# Mutational analysis of a nanobody against a ricin B lectin domain

The starting design was a 126-residue nanobody (VHH) modelled against a ricin B lectin domain-containing protein from Crepidotus variabilis, where it sat on a surface made mostly of loops. All structures and outcomes were computed, and none was measured.

Target sequence: MSPLNSGRYFIKSAGADKFVGRARVEDRSLNPKRVILRAEDGETPVFELKDQGKTFEIVIGGGSAASINDKVSAVLMPEEPAQQWIIEEVPQSGSNKYLIMDSQKDGGWVLPDDAPETQLVVRPLIATKSLPPQYPPNQVWEIVPVN

Starting design: QVQLVESGGGLVQAGGSLRLSCAVSGRTSSLNSMGWFRQAPGKEREFVAGIRRTSGITYVADSAKGRFTISRDNAKNSVYLQMDSLKPEDTALYYCAASTNILTGSYFIDEFISYWGQGTQVTVSS

Structure prediction before any mutation:
Amino acid sequence: MSPLNSGRYFIKSAGADKFVGRARVEDRSLNPKRVILRAEDGETPVFELKDQGKTFEIVIGGGSAASINDKVSAVLMPEEPAQQWIIEEVPQSGSNKYLIMDSQKDGGWVLPDDAPETQLVVRPLIATKSLPPQYPPNQVWEIVPVN
Amino acid sequence: QVQLVESGGGLVQAGGSLRLSCAVSGRTSSLNSMGWFRQAPGKEREFVAGIRRTSGITYVADSAKGRFTISRDNAKNSVYLQMDSLKPEDTALYYCAASTNILTGSYFIDEFISYWGQGTQVTVSS
Repeated sequence: MSPLNSGRYFIKSAGADKFVGRARVEDRSLNPKRVILRAEDGETPVFELKDQGKTFEIVIGGGSAASINDKVSAVLMPEEPAQQWIIEEVPQSGSNKYLIMDSQKDGGWVLPDDAPETQLVVRPLIATKSLPPQYPPNQVWEIVPVN
Repeated sequence: QVQLVESGGGLVQAGGSLRLSCAVSGRTSSLNSMGWFRQAPGKEREFVAGIRRTSGITYVADSAKGRFTISRDNAKNSVYLQMDSLKPEDTALYYCAASTNILTGSYFIDEFISYWGQGTQVTVSS
């Protein structure tokens, strides 16, 4: 269960220590847009989290975050219902640290490379066998309120 | 497949220097972090130094800080550990390590390492 409420948030890769979001420049179509590791170049992207009880809809720029071919995209014309995400706190990784997983917990958001403009992917998550488990930082997301 | 081959180990007197090399071959494009671990007899393997592929940010364990420097040569697909001011306590089998994960500081742990070399022995005599 996540302590997050519906609201506006920044999302940062714990691994790269950089924000994620949609690109500054995109085509003007209604096709899905990439959700990427941002260079530090302009305004910080803002996500809207919509609490659905046990899951969230994650929205950026009016597009709902979804896995398309195992990549995270913002879908401007979403199918009903929009893809849901489990956002689970990881206090052992520090303040405001989370995993973002599909509703089946089969996979989650992963930064596959820390080069700017790299698109986020959805992959099975790995963890240590310890209690509490530890996660590689590129699977961990810092989610903080915009205000 | 990825293979890691260490070299540069040997016997050196206390206060001396050695430079370890790790040659990386195979499918290297997915490697995001590399580093060095060491294991002294009767002790657990411990992190020594690490480096991130894209950013080049380095991490050095407290026991080695100020004495060891990690670097890489992209053209040669190689990673180096320059070890200065060596002490008898540095005697260990040194392993090159690589990870497909983006690792920082304390996250350089065995469980997050994807590939290991076979190790090169460093022996520091008093």

Numbering is sequential along each chain, without an antibody scheme. The binder's CDR2 faced an acidic loop: R52 and R53 formed salt bridges with target D114 and D113, respectively, and T54 hydrogen-bonded to target D114. In CDR1, N32 bonded to the backbone of target P112. In CDR3, I102 lay against target G15, L111, D113, D114 and N138, while binder N101, Y107, E111 and F112 covered target T128 and Q134 through P137.

## Round 1: F112W

Against the starting design, the F112W variant lost heavily on predicted affinity. Binder F112 had rested against target T128, Q134, Y135 and P136, whereas the variant could not be placed reliably. The larger indole may not have fitted this surface.

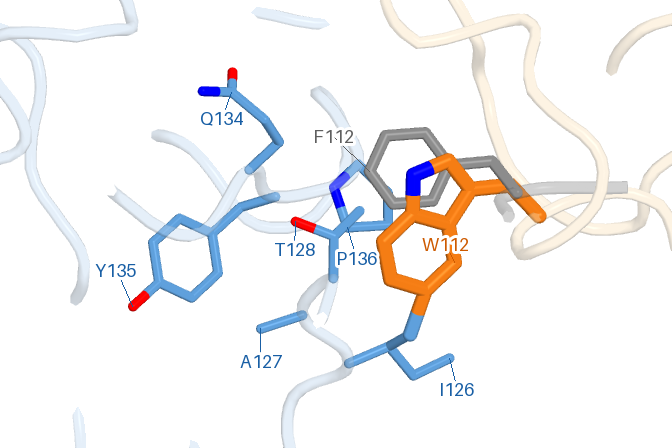
F112W near target T128, Y135 and P136, with the old side chain gray, the new one orange and target residues blue. The close-ups each come from a single predicted structure, whose polar contacts are dashed; a bond that most other predictions lack is treated as absent in the text.

## Round 2: T104L

The modelled interface for T104L was worse than that of the running best. Binder T104 had only grazed target G15 and P137, and leucine left the binding position uncertain. Such marginal contacts did not explain the loss.

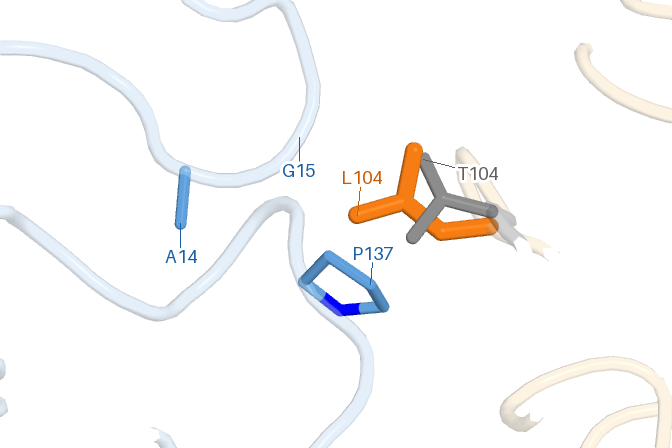
T104L near target A14, G15 and P137.

## Round 3: S55R

With S55R, the binder was expected to grip more loosely than the running best. Serine had lightly touched target D114, while arginine lay near positively charged target K18. Binder R52 lost its hydrogen bond to the target G15 backbone, and binder T54 its packing against target A115. Charge repulsion may have displaced CDR2.

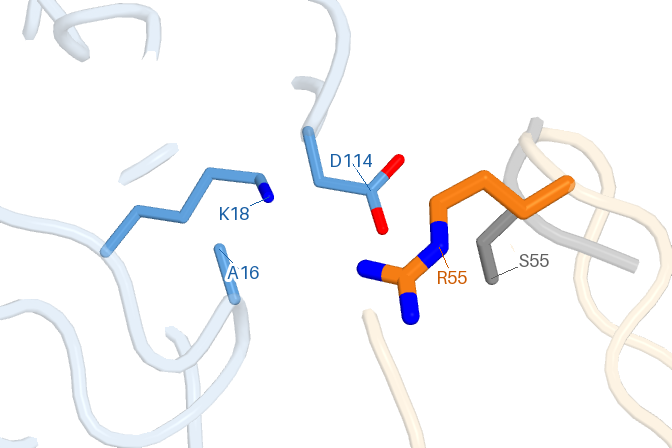
S55R near target A16, K18 and D114.

## Round 4: R52Y+I102N+F112Y

Bearing R52Y+I102N+F112Y, the binder was predicted to bind far less strongly. No dependable pose emerged. The mutations removed the charge paired with target D114, made the well-packed binder position 102 polar, and added a hydroxyl to the ring facing target Y135. Their effects could not be separated.

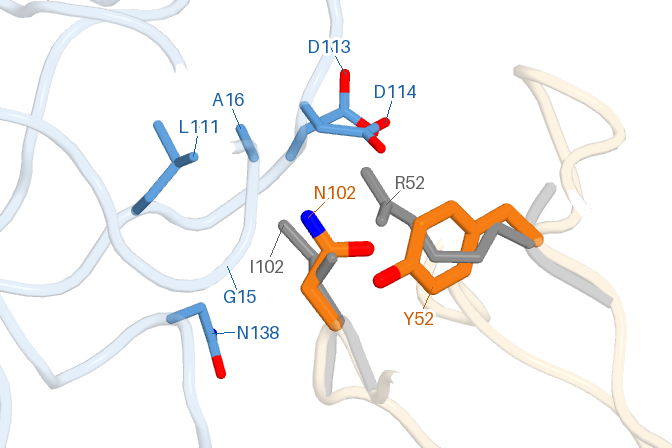
I102N and R52Y, laid onto the earlier design's pose, near target G15, L111, D114 and N138.

## Round 5: Y107W

Computed affinity fell sharply after Y107W. Binder Y107 had leaned on target P137, a typical pairing of aromatic ring and proline, but the variant had no clear placement. Tryptophan kept the aromatic character, so its bulk or missing hydroxyl may have been responsible.

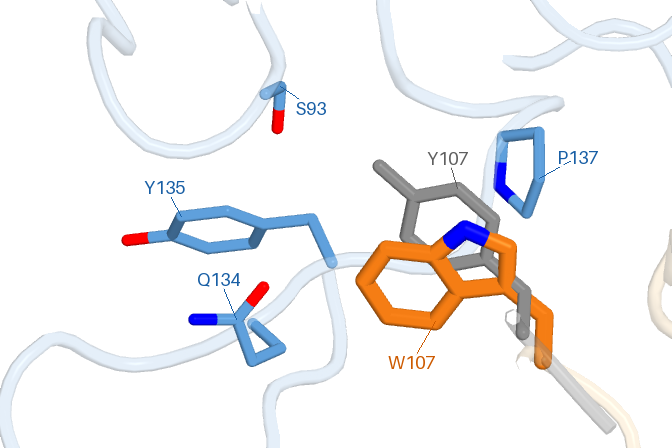
Y107W near target S93, Y135 and P137.

## Round 6: N32A

The N32A variant beat the running best on predicted affinity and was carried forward. Alanine gave up the hydrogen bond to target P112 and merely brushed that residue. Elsewhere, binder T54 gained packing against target D113, and binder N101 and the T100 backbone gained hydrogen bonds to target R123. A smaller CDR1 side chain may have let the other loops settle closer.

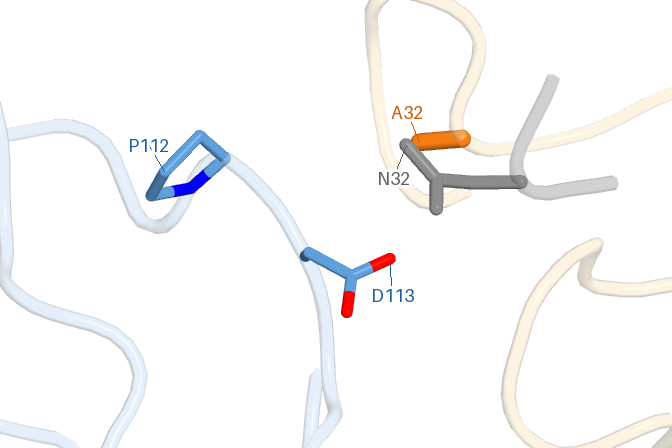
N32A near target P112 and D113.

## Round 7: T54R

The predicted interface for T54R was far worse than that of the running best. Binder T54 had been hydrogen-bonded to target D113 and nestled against it and A115. Arginine gave no trustworthy pose, suggesting that limited space outweighed any attraction to the acidic loop.

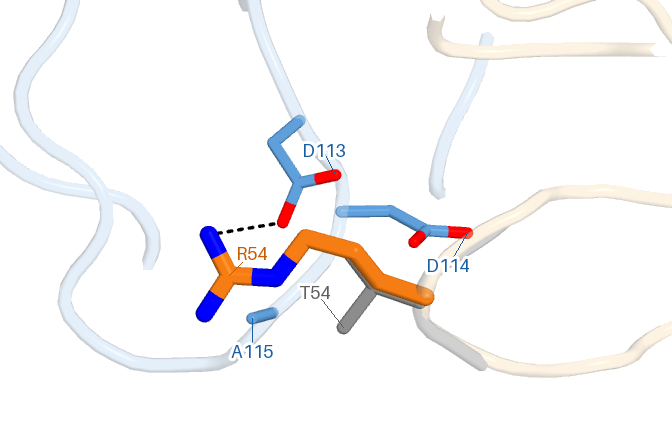
T54R near target D113, D114 and A115.

## Round 8: T54S

Once T54S was made, the binder was expected to grip more tightly, and N32A+T54S became the running best. Serine kept the hydrogen bond to target D113 and the contact with target A115, but no longer packed against D113. The backbone of binder S55 gained a hydrogen bond to target D114, perhaps because removing a methyl group allowed a closer approach.

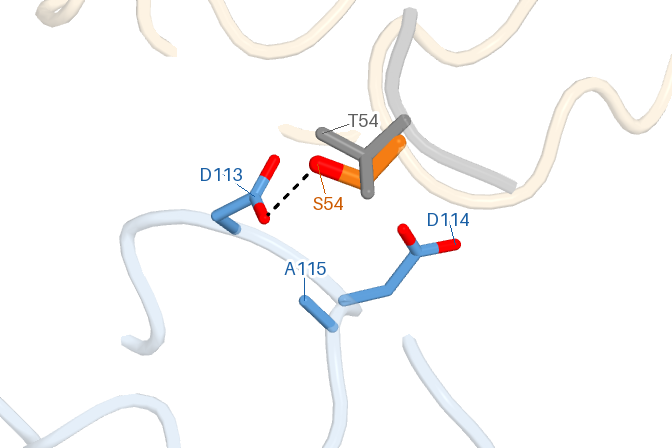
T54S near target D113, D114 and A115.

## Round 9: S54D+N101R+E111D

Carrying S54D+N101R+E111D, the binder was modelled as binding much more weakly. Its position was unresolved. In the earlier pose, binder D54 would face target D113 and binder R101 would face target R123, both like-charge pairings. Shortening binder E111 might also have broken its hydrogen bond to the target K129 backbone. Any of these could have contributed.

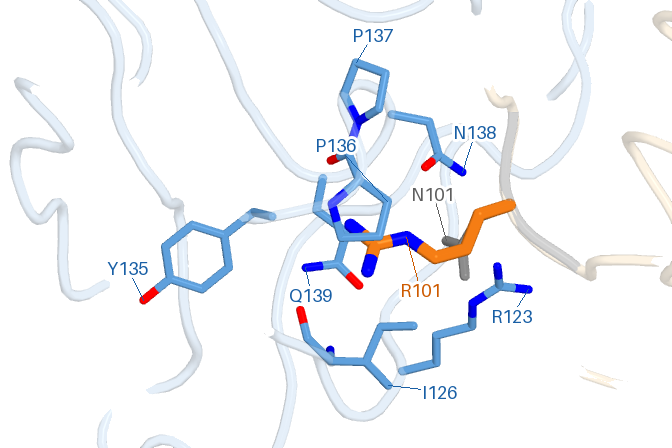
N101R, laid onto the earlier design's pose, near target R123, P136 and N138.

## Round 10: A32N+N101I+E111T

Predicted affinity dropped steeply following A32N+N101I+E111T. The variant, which restored the original residue 32, lacked a reliable pose. Isoleucine could not reproduce the hydrogen bonds from binder N101 to target R123 and N138, and threonine was possibly too short to reach target K129. No single cause was isolated.

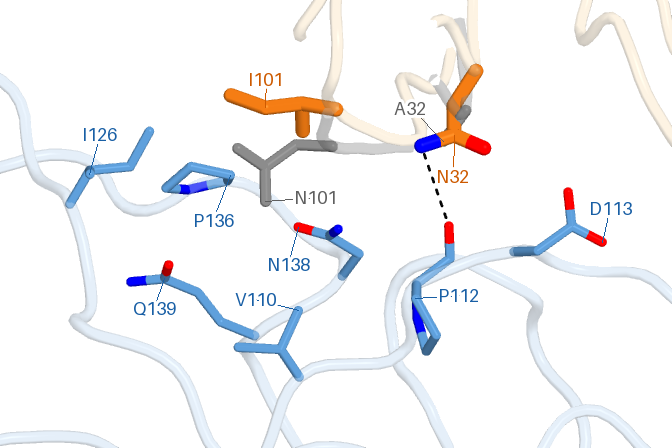
N101I and A32N near target P112, P136 and N138.

## Round 11: N101Q+Y107L+F112Y

Against the running best, N101Q+Y107L+F112Y lost by a wide margin on computed affinity. The mutations lengthened the amide bonded to target R123 and N138, removed the ring on target P137, and added a hydroxyl to the ring on target Y135. With no settled pose, their individual roles remained unclear.

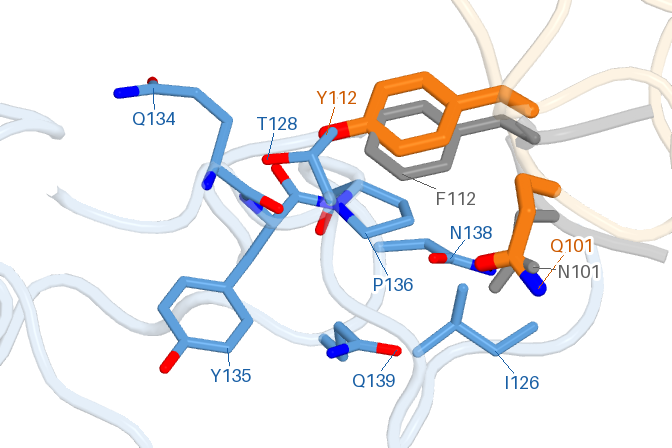
F112Y and N101Q near target I126, Y135, P136 and N138.

## Round 12: F112L

The modelled interface for F112L was much poorer than that of the running best. Binder F112 had by then covered target I126, A127, T128, Q134, Y135 and P136. The leucine variant could not be confidently positioned, suggesting that hydrophobicity alone could not replace a flat ring.

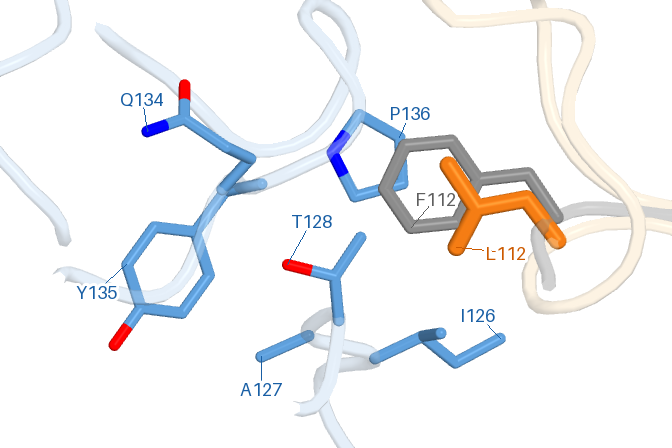
F112L near target I126, T128, Y135 and P136.

## Round 13: M34L+S55A+I109F

With M34L+S55A+I109F, the binder was predicted to grip more tightly, and all three mutations joined the running best. Binder I109 had only skimmed target T128, whereas F109 packed against target T128 and Q134. Binder L103 and T104 gained packing against target P136 and P137, respectively.

Binder A55 lost serine's side-chain hydrogen bond to target D114 but kept the backbone one. Binder residue 34 made no steady target contact before or after. The new ring plausibly helped, although none of these mutations was tested alone.

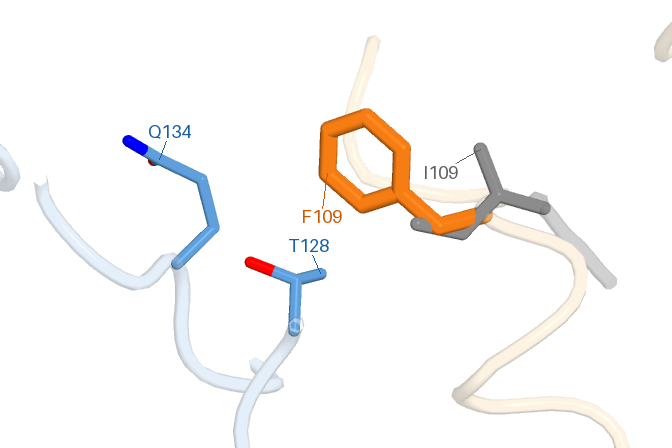
I109F near target T128 and Q134.

## Round 14: F112I

Bearing F112I, the binder was expected to bind far less strongly. The ring had contacted target I126, A127, T128, Y135 and P136, and isoleucine yielded no credible pose. Like leucine, it probably could not span this broad patch.

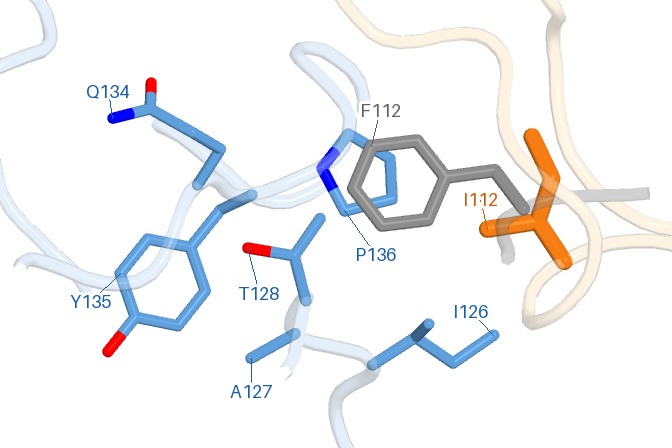
F112I near target I126, T128, Y135 and P136.

## Round 15: R52I

Relative to the running best, computed affinity decreased greatly after R52I. Binder R52 had supplied a salt bridge to target D114 and a hydrogen bond to the target G15 backbone. The isoleucine side chain could form neither, which may explain why the variant's placement was uncertain.

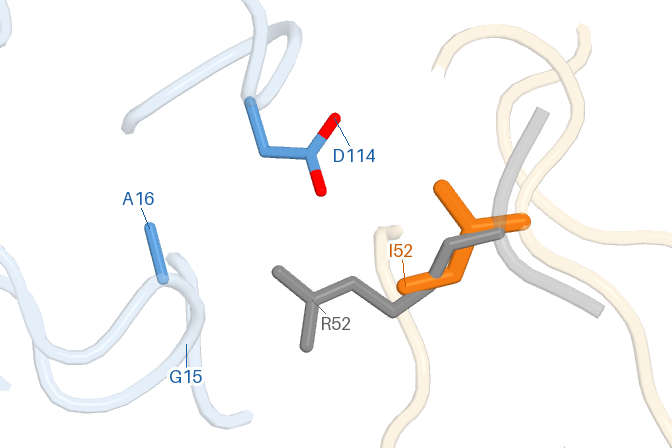
R52I near target G15, A16 and D114.

## Round 16: A55P

The A55P variant fell far behind the running best on predicted affinity. The backbone of binder A55 had hydrogen-bonded to target D114, and proline left no well-defined complex. Because proline lacks an amide hydrogen and restricts the backbone, it may have broken that bond or distorted CDR2.

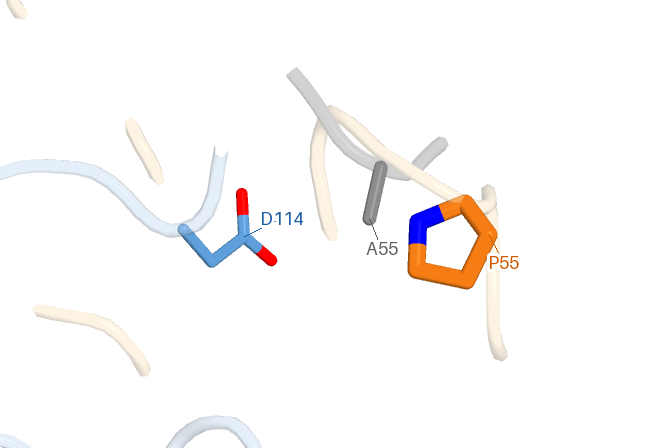
A55P near target D114.

## Final design and target preferences

The overall best design, from round 13, carried N32A+M34L+T54S+S55A+I109F. It was predicted to bind far better than the start, with a confidently modelled interface.

Final design: QVQLVESGGGLVQAGGSLRLSCAVSGRTSSLASLGWFRQAPGKEREFVAGIRRSAGITYVADSAKGRFTISRDNAKNSVYLQMDSLKPEDTALYYCAASTNILTGSYFFDEFISYWGQGTQVTVSS

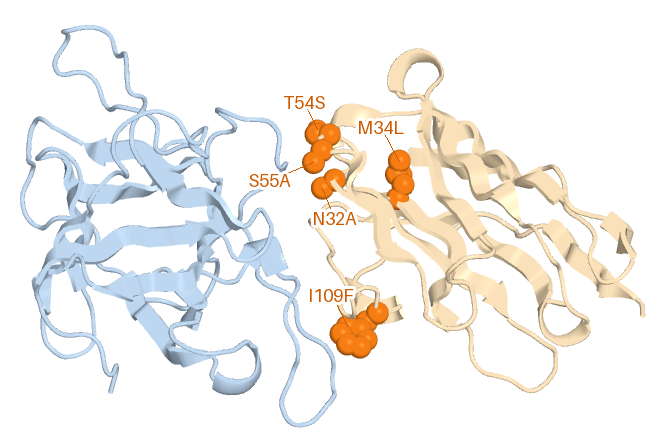
The final complex, with the target pale blue, the binder pale orange and side chains that differ from the start as orange spheres.

At the target's acidic D113 and D114, the predictions favored binder arginines at 52 and 53, a small hydrogen-bonding serine at 54, and a small residue with an available backbone amide at 55. Nearby, they preferred alanine to asparagine at binder position 32.

In CDR3, the favored design used N101 and the T100 backbone to hydrogen-bond to target R123, and the long E111 side chain to reach the target K129 backbone. Binder I102, L103 and T104 supplied packing, alongside three aromatic residues: Y107 on target P137, F109 on target T128 and Q134, and F112 between the target's I126–T128 and Y135–P136 segments. No replacement tried matched phenylalanine at 112.

The predictions disfavored removing the binder's charge at 52, placing arginine at 54 or 55, and introducing proline at 55, leucine at 104, or tryptophan at 107 or 112.